Biochemist: How does a nanobody grip a patch where small alanines and greasy leucines lie among polar side chains and exposed backbone? It has to cover the nonpolar surface without stranding groups that need hydrogen bonds. The target here is a DUF3240 domain-containing protein from Curvibacter.

Target sequence: MSPVHLEPSMCLLTLSLPQALEETLLDALQALSEHPGPYTVLQGQSLGAGVDLPSAMEQVRGRARRTLVLTVLAQSTVPALIQALQASVPHPDISWWTAPLLQHGRLA

Starting nanobody: QLQLVESGGGLVQAGGSMRLSCAASGSIKPYNMGWHRQAPGKQRELVAAIIGTIPTYDDSVKGRFTISRDNTKNTVYLQMNSLKVEDTAVYYCARLVFNAFEDPYWGQGTQVTVSS

The two are predicted to dock like this:
């Protein structure tokens, strides 16, 4: 390791997607990395402006079933991962954002 | 343990072209591979990567640089065209990982100097 190498800034990447695309996105993430994750997968509902309601049941309820995929990674690598996901899962209802982390680690 | 050795650097005039090579000690087929660079006094930055089969680029090099790989030769290439003085840096080949707990594996680097 270079003695001048600074520890990379870490961030939380969140991907939000229609629940129907959950397996497609997770398969893409696993195919794109030999040491994937860990990913935390959450399921929930979204409503409001800009939320597509793709199924008849969602249209009746006014709420979209969504999957959130959370993972921690180096901020500098996020653009490359996103470009690869855009090429492999080009879907307008998949969105992402990052939040910087102050610290991270393992308890053991 | 994958060892990476970069070559092909040197001095080139602005506007010129140069091709970097990265020879690996073993199979690169299962790995995401990339090129970073570090200019004096600056942080190391990712400039190009192949993620699976998908080439990706930093905005500063799109259209000028092309990354490629030859899995049969266990070699990664960076073709650099329309070089600018701002491209002057040490270029490092890396095996990339996308998780919080593994560092990239780095080569030793090759110097690229672009003169005006």
């Amino acid at each position: 390791m270079s003695p001048v190498h600074l520890e990379p800034s870490m961030c939380l990447l969140t991907l939000s997607l229609p629940q129907a695309l959950e397996e497609t996105l997770l398969d893409a993430l696993q195919a794109l990395s030999e040491h994937p994750g860990p990913y935390t997968v959450l399921q929930g509902q979204s409503l409001g402006a800009g939320v597509d309601l793709p199924s008849a049941m969602e249209q009746v309820r006014g709420r979209a079933r969504r999957t959130l995929v959370l993972t921690v990674l180096a901020q500098s690598t996020v653009p490359a991962l996103i470009q690869a996901l855009q090429a492999s899962v080009p879907h307008p209802d998949i969105s992402w954002w990052t939040a910087p982390l102050l610290q991270h680690g393992r308890l053991a | 343990q994958l060892q990476l050795v970069e070559s092909g650097g040197g001095l080139v005039q602005a506007g010129g072209s140069m091709r970097l090579s990265c020879a690996a000690s073993g199979s690169i087929k299962p790995y995401n591979m990339g090129w970073h660079r570090q200019a004096p006094g600056k942080q190391r930055e990712l400039v190009a990567a192949i993620i699976g089969t998908i080439p990706t680029y930093d905005d500063s090099v799109k259209g000028r640089f092309t990354i490629s790989r030859d899995n049969t030769k266990n070699t990664v290439y960076l073709q650099m065209n329309s070089l600018k003085v701002e491209d002057t840096a040490v270029y490092y080949c890396a095996r990339l990982v996308f998780n919080a707990f593994e560092d990239p594996y780095w080569g030793q680097g090759t110097q690229v100097t672009v003169s005006s």

Structural biologist: Every structure and effect on binding here comes from computation, with nothing measured. Numbering runs sequentially along each chain, not by an antibody scheme. Each variant is made from the template, meaning the best design so far.

Biochemist: In the binder's CDR3 loop, Asn99 hydrogen-bonds to the backbone of target His35. What does asparagine 99 to serine do?

Structural biologist: Predicted affinity holds about level, so the template stays. Serine only grazes target Met10, His35, Gly37 and Val72, and binder Ala100 loses a backbone hydrogen bond to target His104. Neither bond seems essential here.

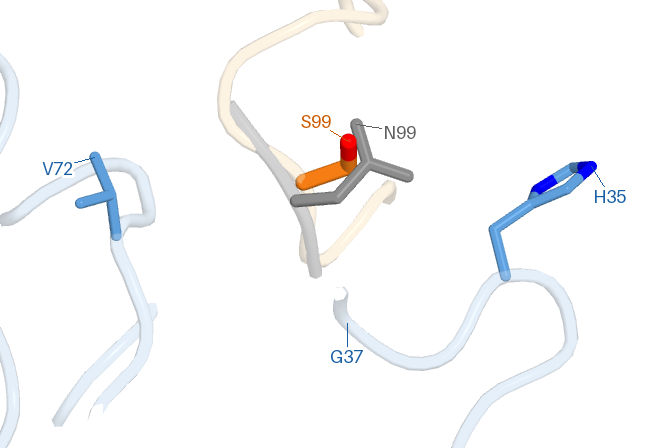
Asparagine 99 to serine beside target His35, Gly37 and Val72, with the old side chain gray, the new one orange and target residues blue. Here and below, any dashes link polar atoms that lie close in one sampled model; some don't hold up in repeat predictions, and the text doesn't count them.

Biochemist: What about isoleucine 54 to valine with glutamate 102 to leucine? Ile54, in CDR2, rests on target Ala84 and Ala87, while Glu102, in CDR3, lies against target His35 and hydrogen-bonds to it.

Structural biologist: The pair ranks lower. No reliable binding arrangement emerges, so I can't describe new contacts. A shorter side chain may cover the alanines less well, but either swap could be responsible.

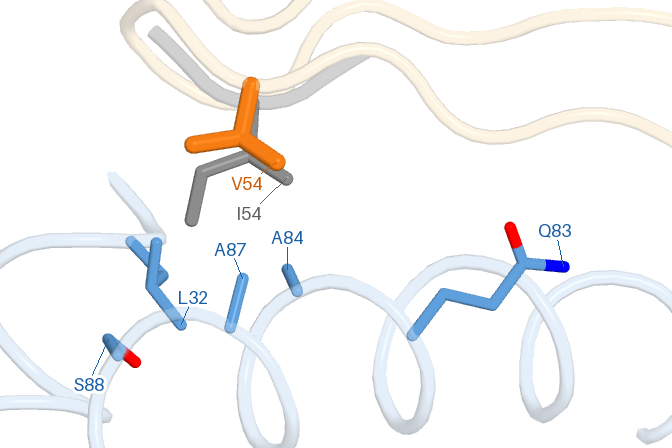
Isoleucine 54 to valine, overlaid on the template's pose, near target Leu32, Gln83, Ala84, Ala87 and Ser88.

Biochemist: Leu96 in CDR3 just brushes target Glu34. How does leucine 96 to valine fare?

Structural biologist: The modelled interface improves, and this becomes the template. Val96 settles against target Thr77, although binder Ala100 loses its backbone bond to target His104. The compact, branched side chain probably fits better beside that helix.

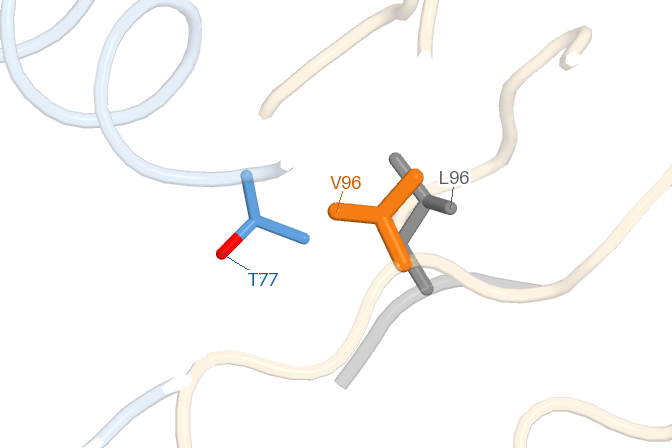
Leucine 96 to valine beside target Thr77.

Biochemist: Tyr57 in CDR2 hydrogen-bonds through its backbone to target Gln83. What happens with tyrosine 57 to asparagine?

Structural biologist: That swap is predicted to impair binding. The backbone bond survives, but the binder shifts and its Phe101 leaves target Arg106. The ring may help set the binder's orientation, though the local contact doesn't show how.

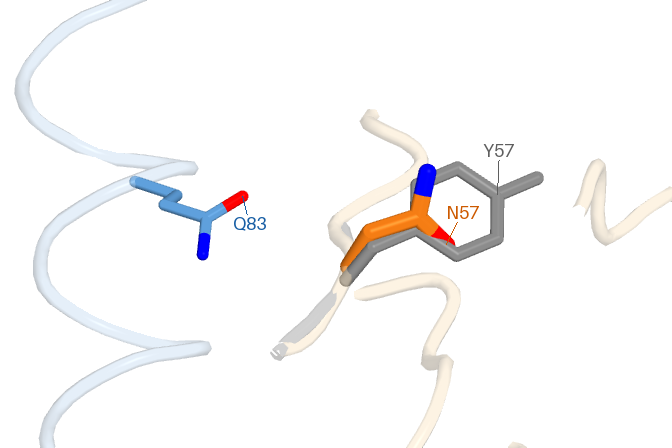
Tyrosine 57 to asparagine beside target Gln83.

Biochemist: And asparagine 99 to methionine? In this template, Asn99 only skims target Met10, His35, Gly37, Val72 and Leu73.

Structural biologist: Predicted affinity falls sharply, and the binder's placement becomes uncertain. Since serine is tolerated, I suspect this spot accommodates a small polar residue but lacks room for a long nonpolar one.

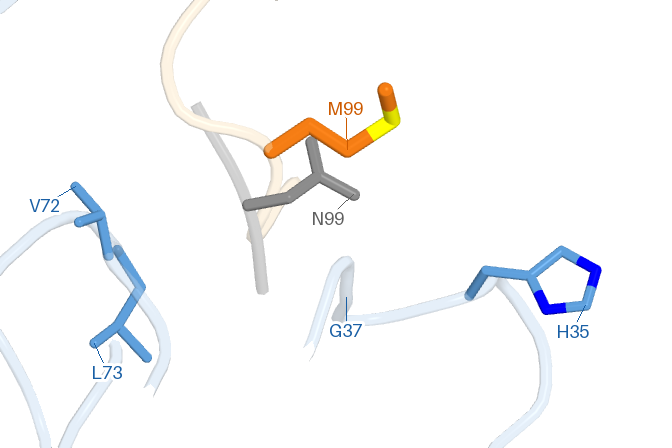
Asparagine 99 to methionine near target His35, Gly37, Val72 and Leu73.

Biochemist: Take tyrosine 57 to arginine with valine 96 to aspartate. The old residues supply the backbone bond to target Gln83 and the contact with target Thr77.

Structural biologist: This variant ranks far lower, with no trustworthy model of the complex. Burying aspartate's charge where valine sits could be costly, but I can't separate that from the arginine's effect.

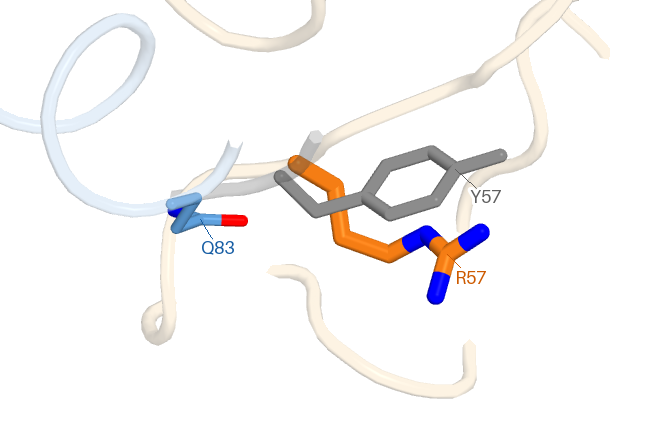
Tyrosine 57 to arginine, overlaid on the template's pose, beside target Gln83.

Biochemist: Within CDR2, what of alanine 49 to valine plus tyrosine 57 to leucine? Ala49 hardly reaches target Ala80, and Tyr57 has its bond to target Gln83.

Structural biologist: The modelled interface deteriorates badly, and the docking is unresolved. Extra bulk at 49 or loss of the ring at 57 might disturb the loop, but the contacts don't settle it.

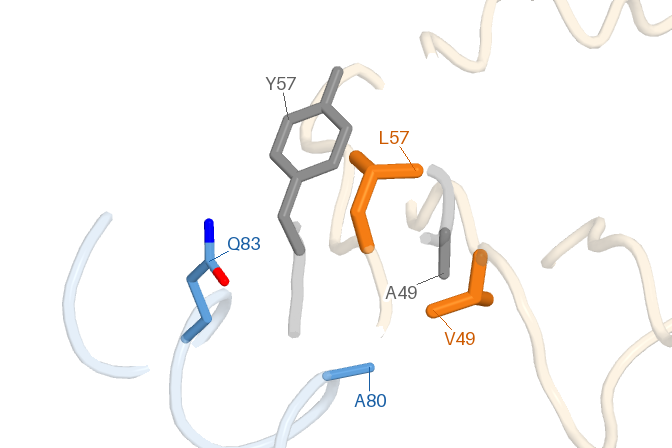
Alanine 49 to valine and tyrosine 57 to leucine, with target Ala80 and Gln83.

Biochemist: In CDR3, consider arginine 95 to threonine with alanine 100 to methionine. Arg95 forms a salt bridge with target Glu34 in the starting design, but now merely grazes target His35. Ala100 lightly touches target Met10, Val72 and His104.

Structural biologist: Together they are predicted to boost binding, and both enter the template. Thr95 has no persistent target contact. Met100 lies against target Val72 and His104 and makes a backbone-to-backbone hydrogen bond with Val72. Its flexible side chain plausibly covers strand surface that alanine can't reach, though removing the arginine may also contribute.

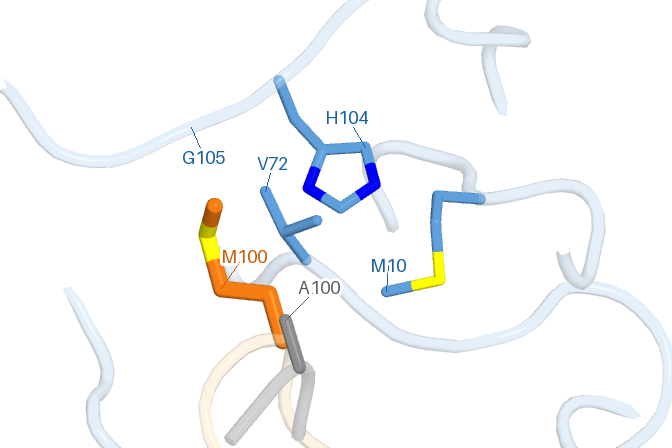
Alanine 100 to methionine among target Met10, Val72, His104 and Gly105.

Biochemist: What about tyrosine 57 to arginine with phenylalanine 101 to serine? Tyr57 still bonds to target Gln83, and Phe101 in CDR3 leans on target Pro38 and Arg106.

Structural biologist: Predicted affinity falls steeply. Arg57 keeps the backbone bond, but Ser101 finds no stable partner. Binder Asn99 and Met100 also lose their hydrogen bonds to the backbone of target Gly37 and Val72, respectively. The phenyl ring may brace CDR3, although Arg57 could share the blame.

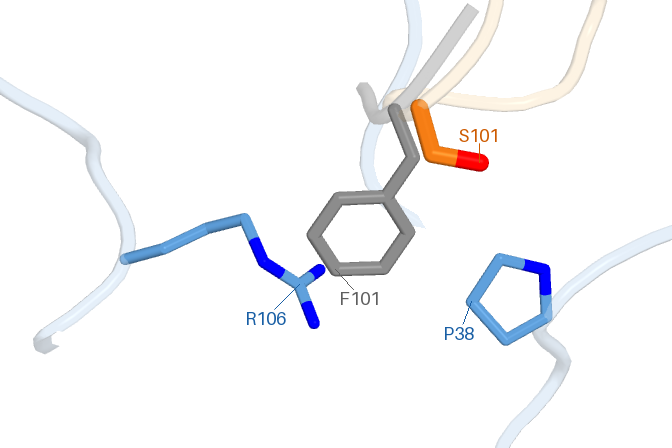
Phenylalanine 101 to serine beside target Pro38 and Arg106.

Biochemist: Gly52 in CDR2 makes only glancing contact with target Leu32. What follows from glycine 52 to alanine?

Structural biologist: It is predicted to improve binding, so Ala52 joins the template. The added methyl group nestles against target Leu32. It probably fills a small nonpolar gap, and it may also make the loop less floppy.

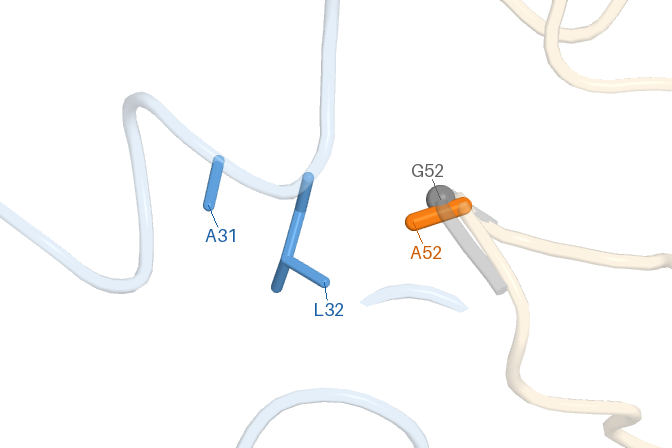
Glycine 52 to alanine beside target Ala31 and Leu32.

Biochemist: How about isoleucine 54 to glutamate with glutamate 102 to leucine? Ile54 covers target Ala84 and Ala87, and Glu102 bonds to target His35.

Structural biologist: That combination ranks much lower and has no dependable placement. Alanine methyl groups offer a carboxylate nothing to replace its water, which is a plausible cause, though Leu102 confounds the comparison.

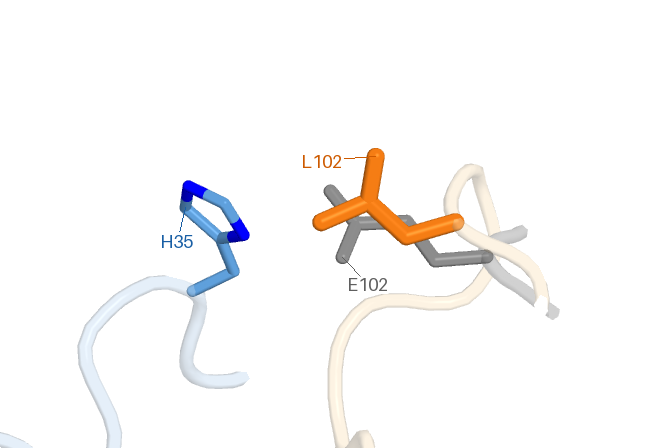
Glutamate 102 to leucine, overlaid on the template's pose, beside target His35.

Biochemist: The binder's Asn32, in CDR1, hydrogen-bonds to the backbone of the target's Leu32. What does asparagine 32 to leucine do?

Structural biologist: It is predicted to diminish binding greatly, leaving no clear bound arrangement. Leucine is similar in size, but its side chain can't hydrogen-bond, so it may leave that backbone group without a partner.

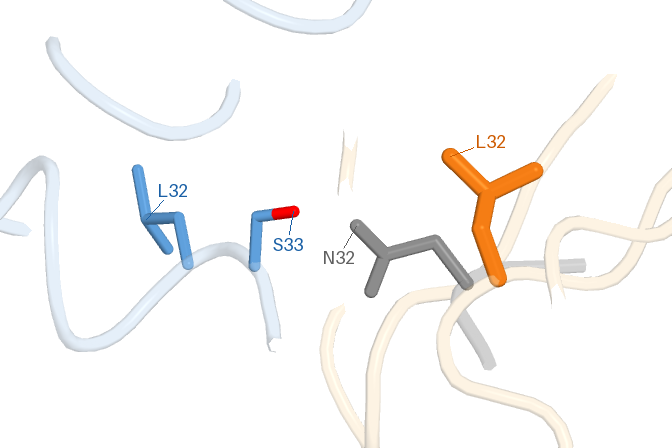
Asparagine 32 to leucine, overlaid on the template's pose, near target Leu32 and Ser33.

Biochemist: And isoleucine 51 to leucine? Ile51 in CDR2 spans target Leu32, Ala80 and Ala84.

Structural biologist: The modelled interface deteriorates. Leu51 keeps both alanines but loses target Leu32. Binder Thr56 gains target Ala84, yet binder Ala52 and Ile54 lose target Leu32 and Ala87, respectively. These side chains are isomers, so the position of the branch seems to matter for seating the whole loop.

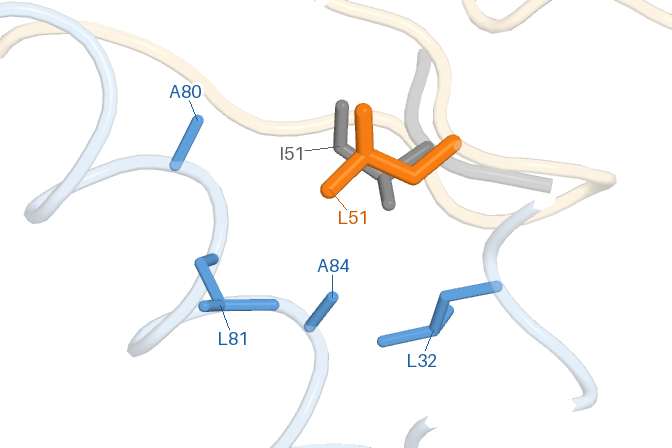
Isoleucine 51 to leucine among target Leu32, Ala80, Leu81 and Ala84.

Biochemist: Phe98 in CDR3 presses against target Leu73, Thr77 and Leu81. Where does phenylalanine 98 to threonine rank?

Structural biologist: Far lower, and without a convincing pose. Threonine is probably too small and polar to replace a broad ring over those leucines.

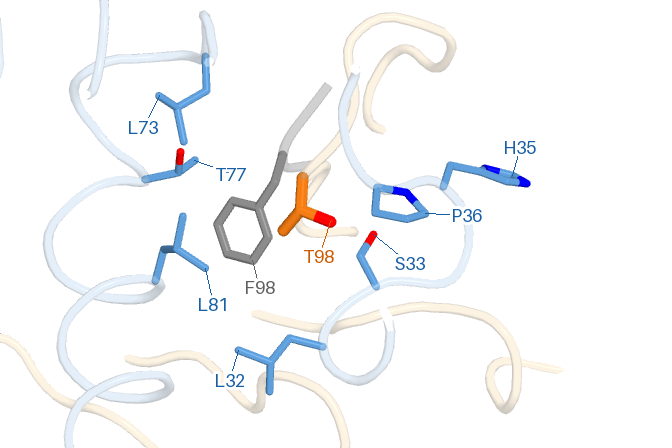
Phenylalanine 98 to threonine, overlaid on the template's pose, with target residues including Leu32, His35, Leu73, Thr77 and Leu81.

Biochemist: What about asparagine 32 to tyrosine, at the residue that bonds to the backbone of target Leu32?

Structural biologist: Predicted affinity falls a long way, and the complex is poorly defined. Tyrosine can hydrogen-bond, but its hydroxyl sits beyond a bulky ring, probably too far out to stand in for the amide.

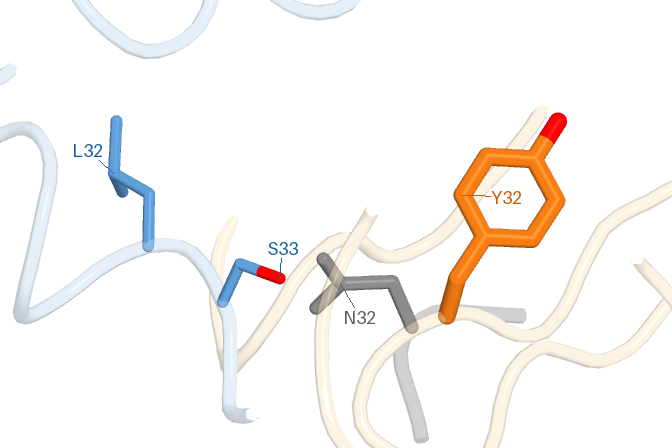
Asparagine 32 to tyrosine, overlaid on the template's pose, near target Leu32 and Ser33.

Biochemist: Suppose the swap is isoleucine 54 to arginine, at the contact with target Ala84 and Ala87.

Structural biologist: This is predicted to impair binding severely, with no reliable docking. As a single swap, it implicates position 54 directly. A long, charged side chain seems ill suited to that small nonpolar patch.

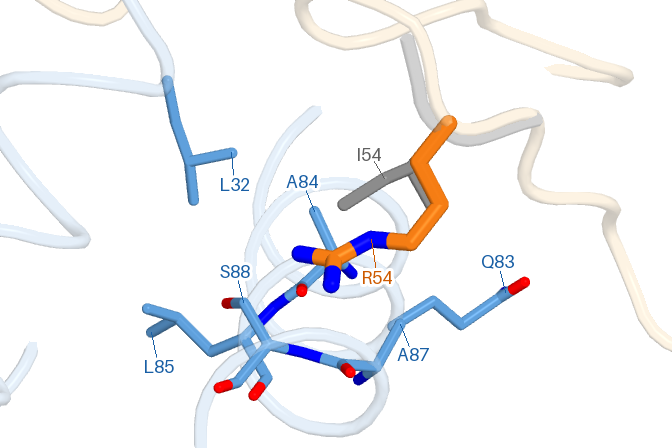
Isoleucine 54 to arginine, overlaid on the template's pose, near target Leu32, Gln83, Ala84, Leu85, Ala87 and Ser88.

Biochemist: Glutamate 102 to lysine reverses the charge of a residue that touches and hydrogen-bonds to target His35. What happens?

Structural biologist: It ranks about the same, and the template keeps glutamate. Lys102 makes no lasting target contact, while binder Asn99 gains packing against target Gly37. Either the histidine contact is worth little or that gain offsets it. This hints that position 54 matters more in the pairs containing Leu102, though leucine is never seen alone.

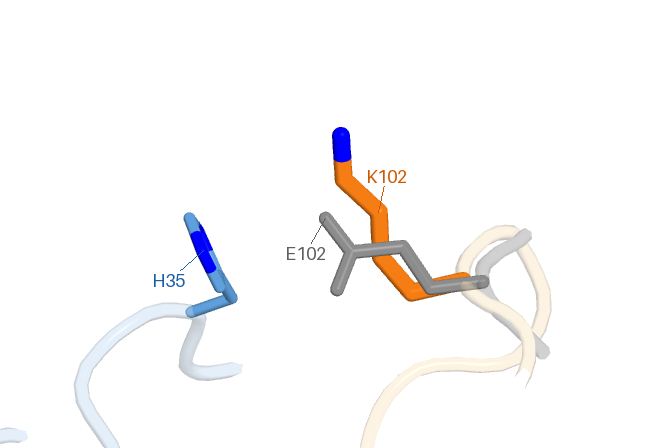
Glutamate 102 to lysine beside target His35.

Biochemist: Consider asparagine 32 to histidine with threonine 56 to tryptophan. Asn32 bonds to the backbone of target Leu32, and Thr56 in CDR2 rests on target Ala80 and Gln83.

Structural biologist: The modelled interface deteriorates greatly. His32 keeps the bond and leans on target Leu32, Trp56 covers target Pro79, Ala80 and Gln83, and binder Pro55 gains a backbone bond to that glutamine. However, the binder shifts: its Ile51 and Ala52 leave target Leu32, and its Ile54 leaves target Ala87. Bulk from either swap may displace packing that is worth more than the new contacts.

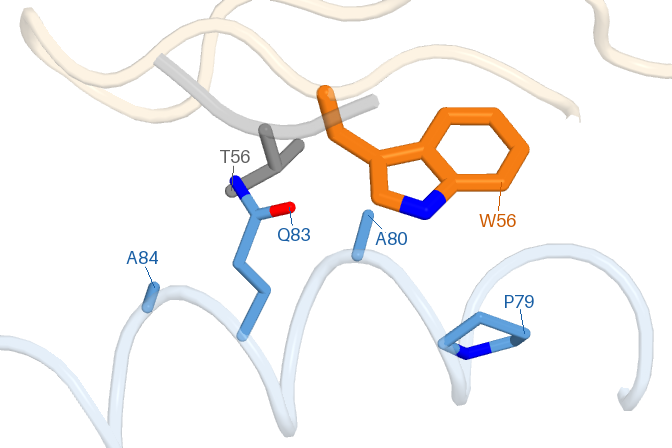
Threonine 56 to tryptophan near target Pro79, Ala80, Gln83 and Ala84.

Biochemist: And tyrosine 57 to histidine with phenylalanine 101 to tryptophan? Tyr57 has its backbone bond to target Gln83, and Phe101 meets target Pro38 and Arg106.

Structural biologist: Predicted affinity is essentially unchanged, so the template stands. His57 retains the bond, and Trp101 lies along target His104, Gly105 and Arg106. Other aromatic rings appear acceptable at both positions, although opposing effects could be cancelling.

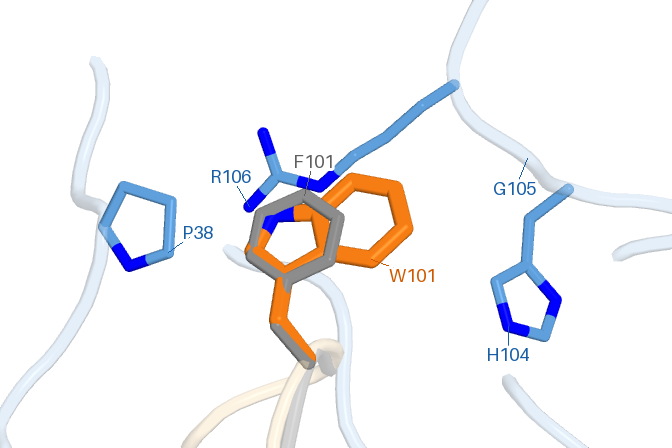
Phenylalanine 101 to tryptophan near target Pro38, His104, Gly105 and Arg106.

Biochemist: Which design ranks highest overall?

Structural biologist: The one combining leucine 96 to valine, arginine 95 to threonine, alanine 100 to methionine and glycine 52 to alanine. It ranks far higher than the start, and its interface is predicted with moderate confidence.

Its sequence: QLQLVESGGGLVQAGGSMRLSCAASGSIKPYNMGWHRQAPGKQRELVAAIIATIPTYDDSVKGRFTISRDNTKNTVYLQMNSLKVEDTAVYYCATVVFNMFEDPYWGQGTQVTVSS

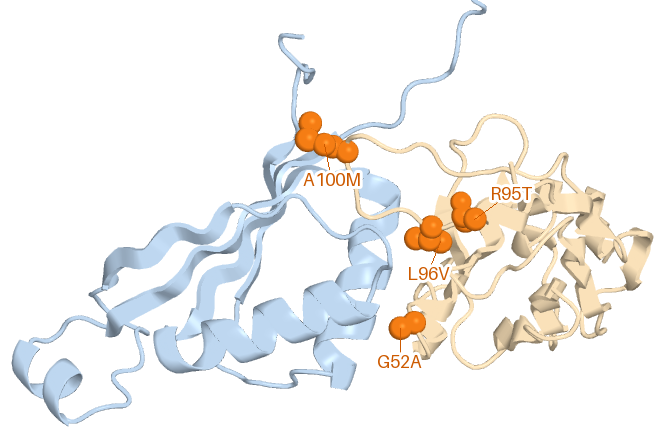
The whole final complex, with the target pale blue, the binder pale orange and side chains that differ from the start as orange spheres.

Biochemist: So what does this target want from a binder?

Structural biologist: The predictions favor closely fitted nonpolar side chains over the target's helices. In CDR2, that means Ile51, Ala52 and Ile54 covering target Leu32, Ala80, Ala84 and Ala87, with Thr56 alongside. In CDR3, it means compact Val96 on target Thr77 and the Phe98 ring over target Leu73 and Leu81. Met100 reaches the strands at target Val72 and His104, though its benefit is seen only together with Thr95.

Around that core, they favor binder Asn32 as a small hydrogen-bonding partner for the target backbone, a small polar residue at 99 and, more tentatively, aromatic rings at 57 and 101. Position 102 accepts either charge.

They argue against charge at binder position 54 and possibly 96, altered branching at 51, a small polar residue at 98, a long side chain at 99, and nonpolar or bulky replacements at 32. Added bulk looks useful only where it leaves the existing nonpolar contacts in place.